The target was tRNA 2-thiouridine synthesizing protein B from Glaciecola.

Target sequence: MLIVFLGSEYQSIPSILPKVEIDKPHAVIIAQHGVYQLNNILQELDDRHDIVIHALKRDLQAAGLLANFAEHDRVNIIDFEEFVRLSTQHSPCITLQ

The starting design was an 81-residue minibinder: MSFEERRRIARERVKREMVEIIRKYHPDASEEDLNDLKYVEDAGEDLGRFGWYIEVRGLLVIAIAYFEDGEIVIEFNVFPQ

Structure prediction before any mutation:
Amino acid sequence: MLIVFLGSEYQSIPSILPKVEIDKPHAVIIAQHGVYQLNNILQELDDRHDIVIHALKRDLQAAGLLANFAEHDRVNIIDFEEFVRLSTQHSPCITLQ
Amino acid sequence: MSFEERRRIARERVKREMVEIIRKYHPDASEEDLNDLKYVEDAGEDLGRFGWYIEVRGLLVIAIAYFEDGEIVIEFNVFPQ
């Protein structure tokens, strides 16, 4: 399953992602205003190793947050091509405004 | 229908619908604005999914297409810059 989190409205990510085996994890993409909530999301998902967390580099840079997460071991910093790949590889896809 | 034929059909449908999405922001947009539409290779093929993106007129537009019950489904994400 894929969650695209845009950060305009808050919804609980754990409440919509059932636990799965870690060999086929869920993906979360943090984009747009969602980058400002990334620390809170990381805390909320701290015990969910069945979820892989991604954040768009462009949105982190625009927010001045790239350095904050560049070395974080739970955050995969991605470009637009990887965004598209994740969107094709995961189903269903839910966008949280 | 072959993978290549499905991709070709999906791409043409994506282009037509993407113009309409862009026209909501820029009413003078046309298919000429989509000359740089990029296909993302090595993604979703084993799931029968196709992905494109473009940066145009201050927008990033992502399209994901697949066939469900013989009908094409296209999902768009639009990111104003």

The site centred on a target helix presenting hydrophobic Phe80, Phe83 and Val84 alongside polar Glu81, Arg85, Ser87, Thr88 and Gln89. The binder met it with Tyr53, Glu55, Leu60, Ile62, Ile64 and Phe79 from its strands, and with Val40, Ala43, Leu47 and Arg49 from a loop.

All structures, and all effects on binding, were computed rather than measured. Each candidate was made from and compared with the reference, the best design up to that point, and its substitutions were kept only if it improved on that design.

## Candidate 1

The Val40Asp and Ile64Asn variant was predicted to bind far worse. Val40 had rested against target Val84 and Arg85, and Ile64 against target Ser87 and Thr88. The variant could not be placed reliably on the target. Burying a charged or polar group at these positions was plausibly costly, although neither substitution was tested alone.

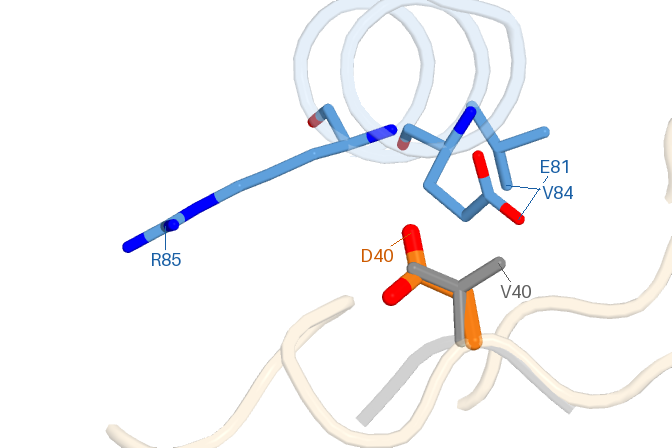
Val40Asp near target Glu81, Val84 and Arg85, with the old side chain gray, the new one orange and target residues blue. In every panel, a dashed line is a polar contact in that particular model; a bond that most other predictions lack is treated as absent in the text.

## Candidate 2

The computed outcome of Ala43Arg with Glu55Phe was no real change in binding. Arg43 lost alanine's contact with target Arg85, while Phe55 lay against target Phe80 as the glutamate had. A new hydrogen bond from binder Asp42 to target Gln89 may have offset the loss.

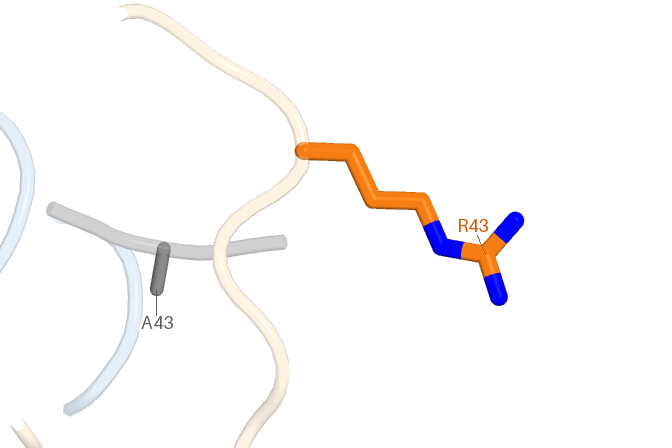
Ala43Arg, with the old binder overlaid on the new pose and no target residue near enough to draw.

## Candidate 3

For predicted binding, Arg49Ala with Leu60Tyr was neutral. Ala49 still touched target Thr88, suggesting that this contact did not need a long side chain. Tyr60 kept leucine's contact with target Phe80 and also reached Arg58, without evident benefit.

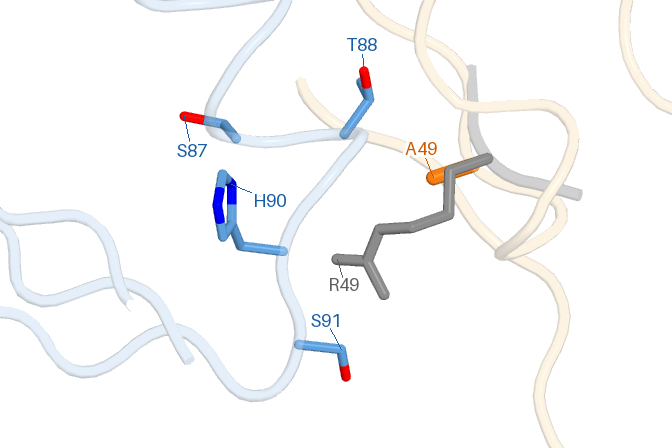
Arg49Ala beside target Ser87, Thr88, His90 and Ser91.

## Candidate 4

The variant carrying Ala43Val and Asn77Glu was expected to bind worse. Position 43 exchanged target Arg85 for Gln89, and Glu77 hydrogen-bonded to target Thr95, which asparagine had only grazed. That bond apparently did not repay the cost of a branched residue in the loop, a charge at the interface, or both.

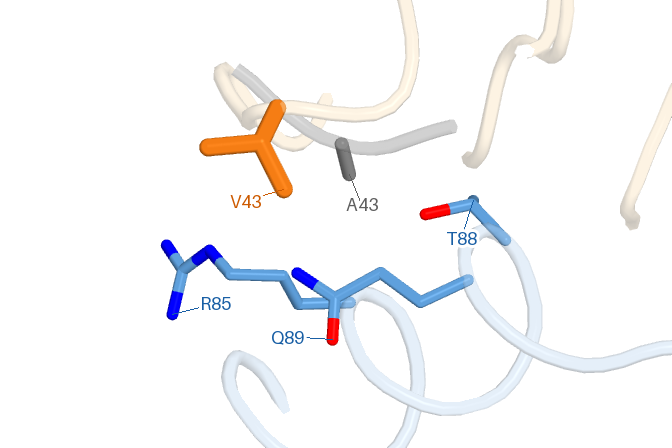
Ala43Val beside target Arg85, Thr88 and Gln89.

## Candidate 5

Phe50Met with Asn77Gln produced a predicted gain in binding, and this design became the reference. Gln77, a methylene longer than asparagine, replaced a marginal contact at target Thr95 with a hydrogen bond to Ser87. Met50 gave up phenylalanine's faint contact with target Thr88, and binder Phe79 left target Gln32. The new bond was a plausible source of the gain, though Met50 may have contributed indirectly.

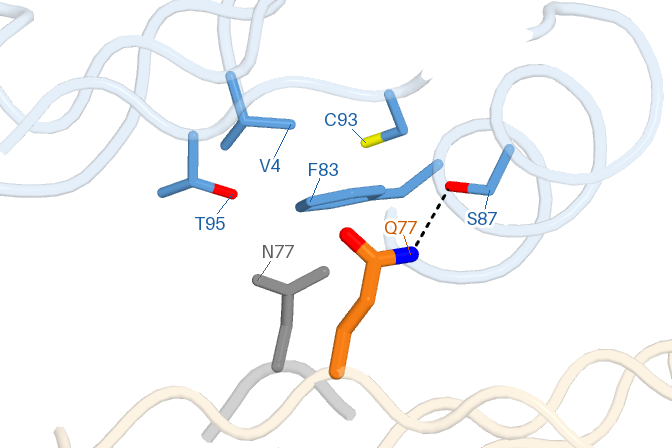
Asn77Gln among target Val4, Phe83, Ser87, Cys93 and Thr95.

## Candidate 6

In terms of modelled binding, Glu55Leu with Leu60Gln was detrimental. In the reference, Glu55 formed a salt bridge with target Arg58 and touched Phe80; leucine did neither. Gln60 still met target Phe80, but its amide was probably a poorer partner than leucine for the ring. Binder Ala43 and Ile64 also lost contacts with the target helix.

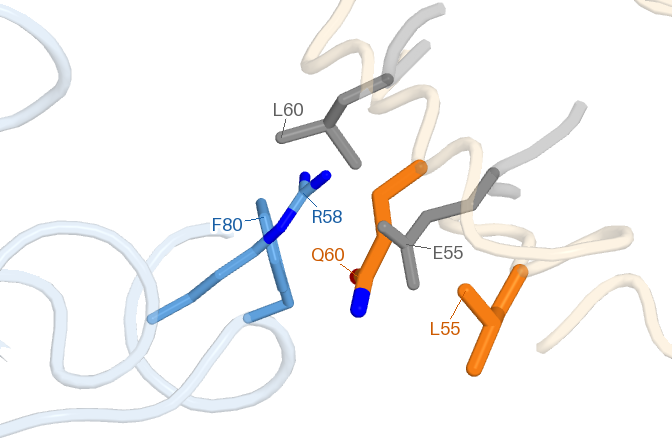
Leu60Gln and Glu55Leu beside target Arg58 and Phe80.

## Candidate 7

With Tyr53Met and Ile64Leu, the design was predicted to bind worse. Met53 retained tyrosine's target partners, Phe80, Glu81 and Val84, but offered them a flexible chain instead of a flat ring. Leu64 kept target Ser87 and lost Thr88, suggesting that the position of the side chain's branch mattered.

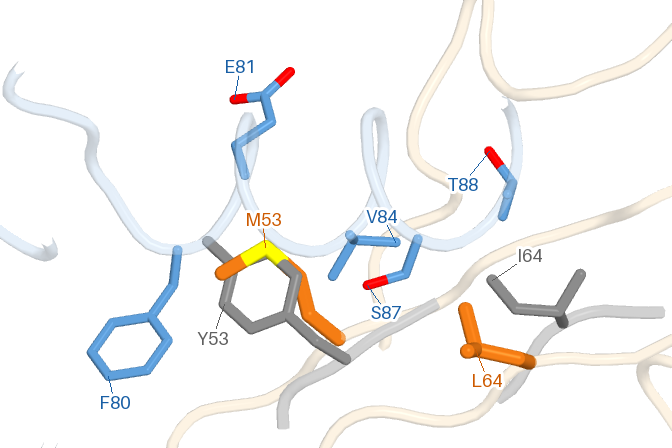
Tyr53Met and Ile64Leu along target Phe80, Glu81, Val84, Ser87 and Thr88.

## Candidate 8

The outcome of Val40Ile with Tyr53Phe was a computed loss of binding. Ile40 preserved valine's contacts with target Glu81, Val84 and Arg85. Phe53, however, withdrew from target Phe80 and Glu81 and only brushed Val84. This looser packing may have outweighed a new salt bridge between binder Lys38 and target Glu81.

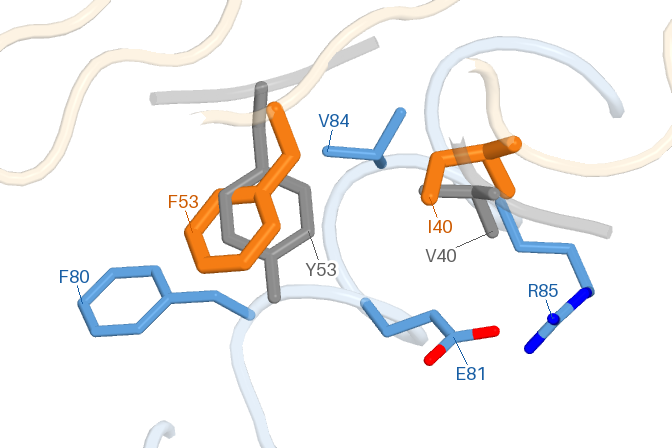
Val40Ile and Tyr53Phe against target Phe80, Glu81, Val84 and Arg85.

## Candidate 9

Leu47Tyr with Ile64Leu was detrimental to predicted binding. Leu47 had lightly touched target Thr88 and Gln89, whereas tyrosine found no stable partner. Leu64 again lost target Thr88, consistent with a preference for a β-branched residue at that position.

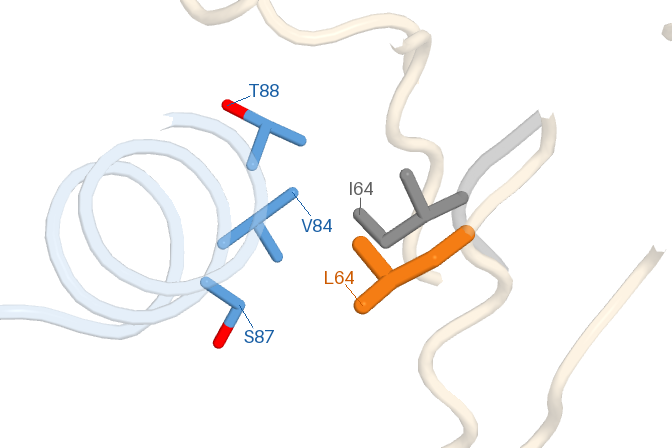
Ile64Leu beside target Val84, Ser87 and Thr88.

## Candidate 10

The Ala43Arg and Phe79Asn variant was expected to bind about as well as the reference. Arg43 lost alanine's contact with target Arg85 and its backbone hydrogen bond to Thr88. Asn79 abandoned hydrophobic target Val4, Leu6 and Phe83, instead touching Gln32 and hydrogen-bonding to Asp59 and, through its backbone, to Arg58. These polar interactions may have balanced the losses.

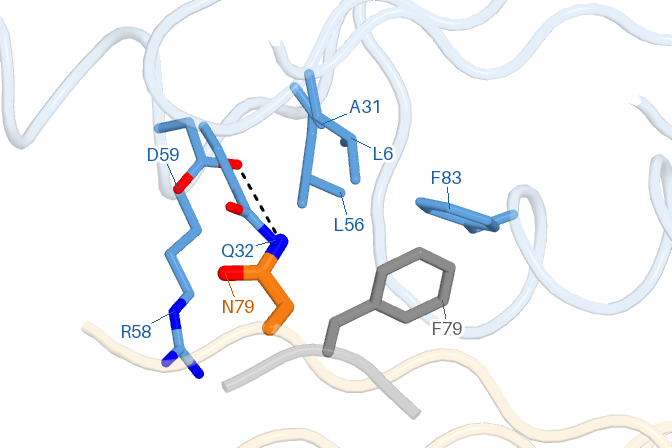
Phe79Asn among target residues including Leu6, Gln32, Arg58, Asp59 and Phe83.

## Candidate 11

Gly51Ser with Gln77Asn led to a large predicted loss of binding, and no reliable bound arrangement emerged. The reversion removed the glutamine that had bonded to target Ser87. Since the starting design had accommodated Asn77, crowding by Ser51 may also have mattered, as glycine had lain just within reach of target Val84 and Thr88.

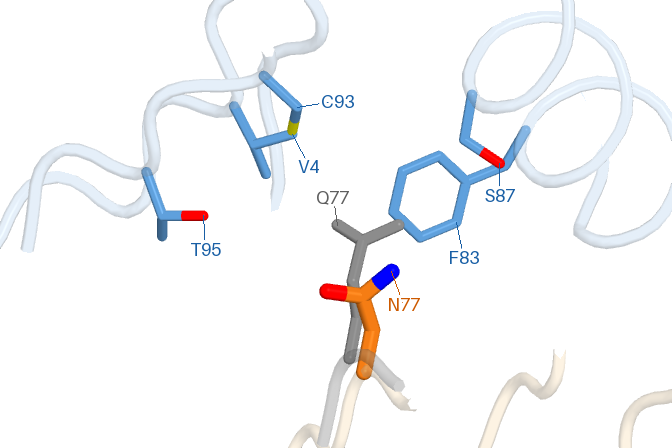
Gln77Asn among target Val4, Phe83, Ser87, Cys93 and Thr95.

## Candidate 12

As regards computed binding, Ala43Val with Tyr53Phe was unfavorable. Val43 touched target Arg85 and Gln89 but lost alanine's backbone hydrogen bond to Thr88. Phe53 this time kept all of tyrosine's partners, so the contacts did not reveal what the hydroxyl contributed, if anything.

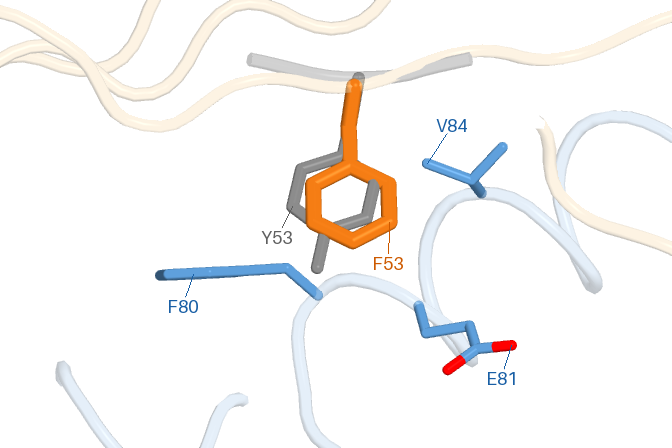
Tyr53Phe against target Phe80, Glu81 and Val84.

## Candidate 13

The design with Tyr53Ala and Glu55Asp was predicted to bind far worse. Where tyrosine had covered target Phe80, Glu81 and Val84, alanine scarcely reached Val84. The shorter Asp55 lost both the salt bridge to target Arg58 and the contact with Phe80. Together, the substitutions probably left much of this hydrophobic patch uncovered.

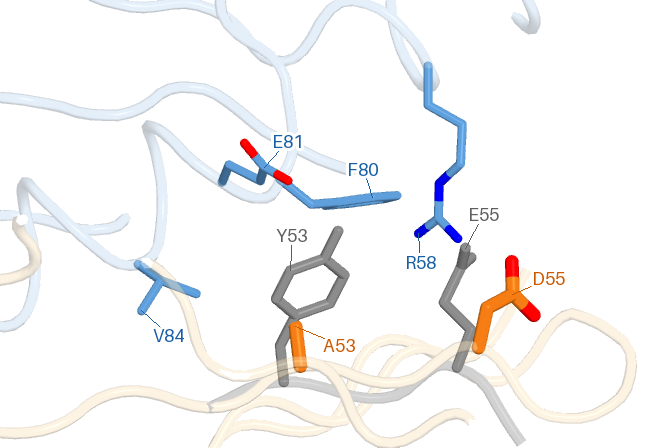
Tyr53Ala and Glu55Asp near target Arg58, Phe80, Glu81 and Val84.

## Candidate 14

The modelled result of Val40Leu with Pro80Asn was a loss of binding. Leu40 met the same target residues as valine, but binder Asn80 lost proline's backbone hydrogen bond to target Gln32. Proline restricts backbone rotation and may have held the end of the strand in place.

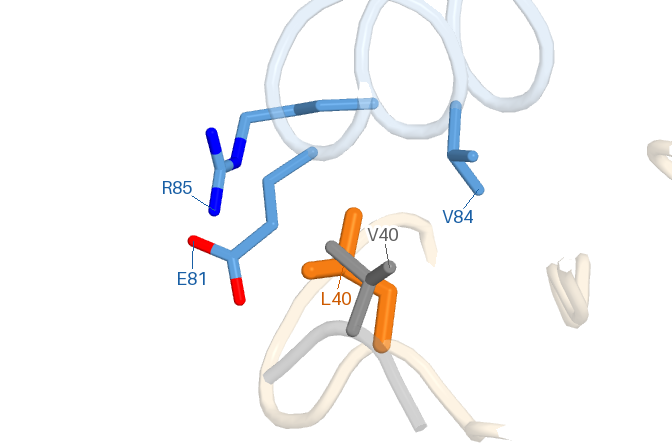
Val40Leu against target Glu81, Val84 and Arg85.

## Candidate 15

For predicted binding, Glu55Ser with Ile64Val was beneficial, and both entered the reference. Val64, β-branched like isoleucine, retained target Ser87 and Thr88. Ser55 still touched target Phe80 but gave up the salt bridge to target Arg58, which now hydrogen-bonded to the backbone of binder Gly58. The salt bridge thus appeared dispensable, at least when the arginine found another partner.

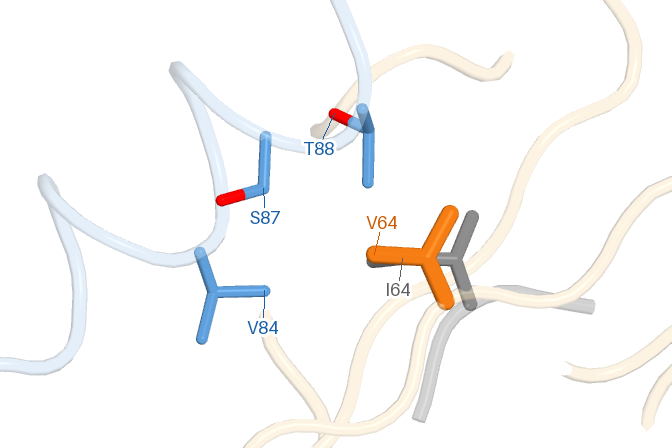
Ile64Val beside target Val84, Ser87 and Thr88.

## Candidate 16

The Glu41Tyr and Ala43Arg variant was computed to bind far worse. Tyr41 lost glutamate's backbone hydrogen bond to target Arg85, and Arg43 lost alanine's contact with the same residue. Ala43Arg had been tolerated in other pairings, which pointed to Tyr41 or to the combination. Removing an acid while adding a base near a target arginine may have been electrostatically unfavorable.

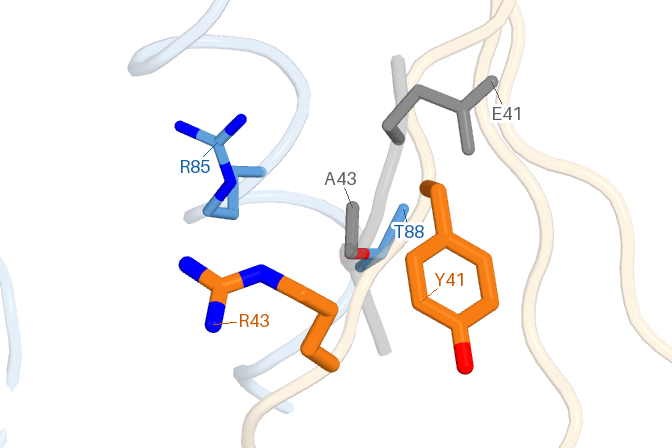
Glu41Tyr and Ala43Arg near target Arg85 and Thr88.

## Candidate 17

The outcome of Arg13Gln with Phe79Thr was a large predicted gain in binding, making this the reference. Thr79 traded packing against target Val4, Leu6 and Phe83 for a backbone hydrogen bond to Arg58. Binder Gln77 now reached target Val4 and Phe83, and binder Leu60 also met Phe83, suggesting that removal of the bulky ring let the sheet settle closer. Position 13, in a binder helix, had no lasting target contact before or after, though an indirect contribution could not be excluded.

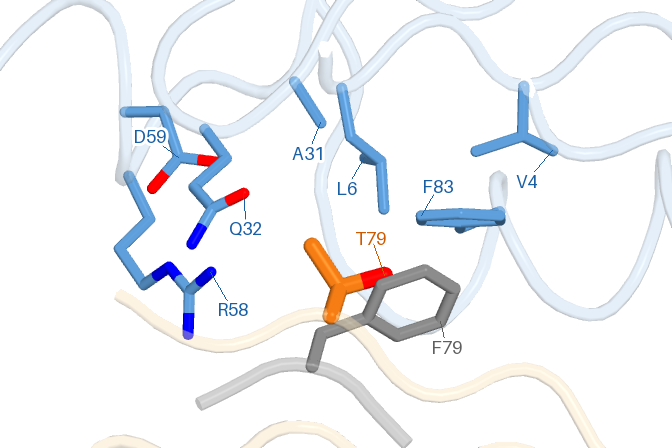
Phe79Thr among target residues including Val4, Leu6, Gln32, Arg58 and Phe83.

## Candidate 18

Leu60Tyr with Val64Thr was strongly detrimental to modelled binding. Tyr60 kept target Phe80 but exchanged Phe83 for Arg58, which lost its hydrogen bonds to the backbones of binder Gly58 and Thr79. Tyrosine may have been tolerated in candidate 3 because those bonds had not yet formed. Thr64 preserved valine's contacts, although it placed a hydroxyl where a methyl had been.

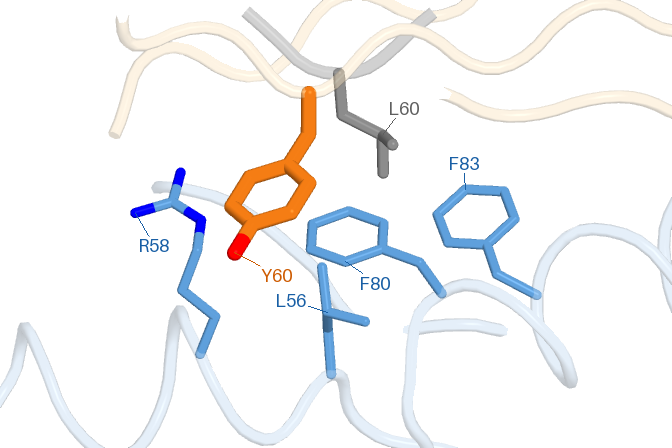
Leu60Tyr beside target Leu56, Arg58, Phe80 and Phe83.

## Candidate 19

The variant with Trp52Val and Thr79Met was predicted to bind far worse. Met79 lay against target Leu6, Gln32 and Phe83 but lost the backbone bond to Arg58. Binder Leu60 and Gln77 parted from target Phe83 and Val4, respectively, as though a large residue at 79 again held the sheet away. Position 52 only skimmed target Val84 in either form, but losing tryptophan could have affected the binder's own packing.

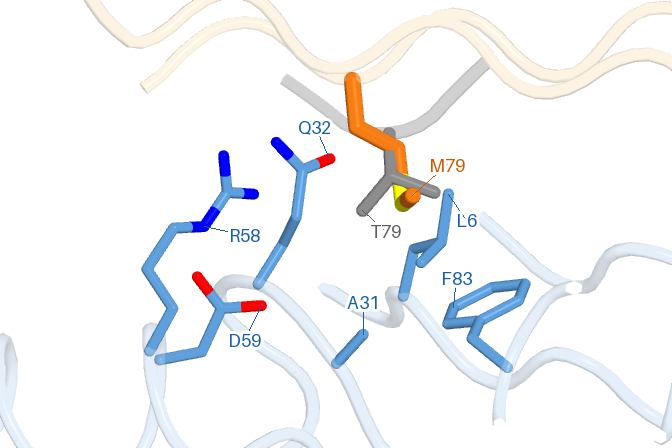
Thr79Met among target residues including Leu6, Gln32, Arg58 and Phe83.

## The final design and the target's preferences

Candidate 17 was the best design overall and was predicted to bind far better than the start, with a confidently modelled interface. It carried Arg13Gln, Phe50Met, Glu55Ser, Ile64Val, Asn77Gln and Phe79Thr.

Final sequence: MSFEERRRIAREQVKREMVEIIRKYHPDASEEDLNDLKYVEDAGEDLGRMGWYISVRGLLVIAVAYFEDGEIVIEFQVTPQ

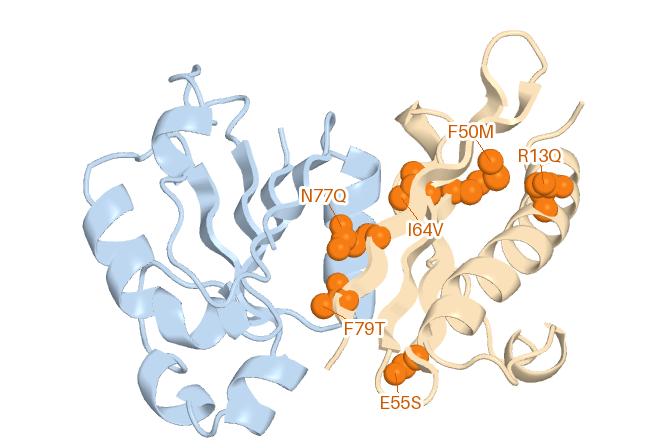
The final complex, with the target pale blue, the binder pale orange and side chains that differ from the start as orange spheres.

Because substitutions came in pairs, preferences at single positions remained inferences. The predictions favored a binder that covered target Phe80, Phe83 and Val84 with tyrosine at 53 and aliphatic Val40, Leu60 and Ile62, and that faced target Ser87 and Thr88 with a nonpolar, β-branched residue at 64. In the loop, they favored Glu41 and a small Ala43, whose backbones bonded to the target helix. Elsewhere, they favored serine at 55, glutamine at 77 for its reach, and a small polar residue at 79 followed by proline, an arrangement that let the binder's backbone engage target Arg58.

The predictions weighed against aspartate or larger aliphatic residues at binder position 40, polar residues or leucine at 64, replacement of Tyr53, and added bulk at 43 or 51. They also disfavored large side chains at 60 or 79 where these displaced the backbone hydrogen bonds to target Arg58.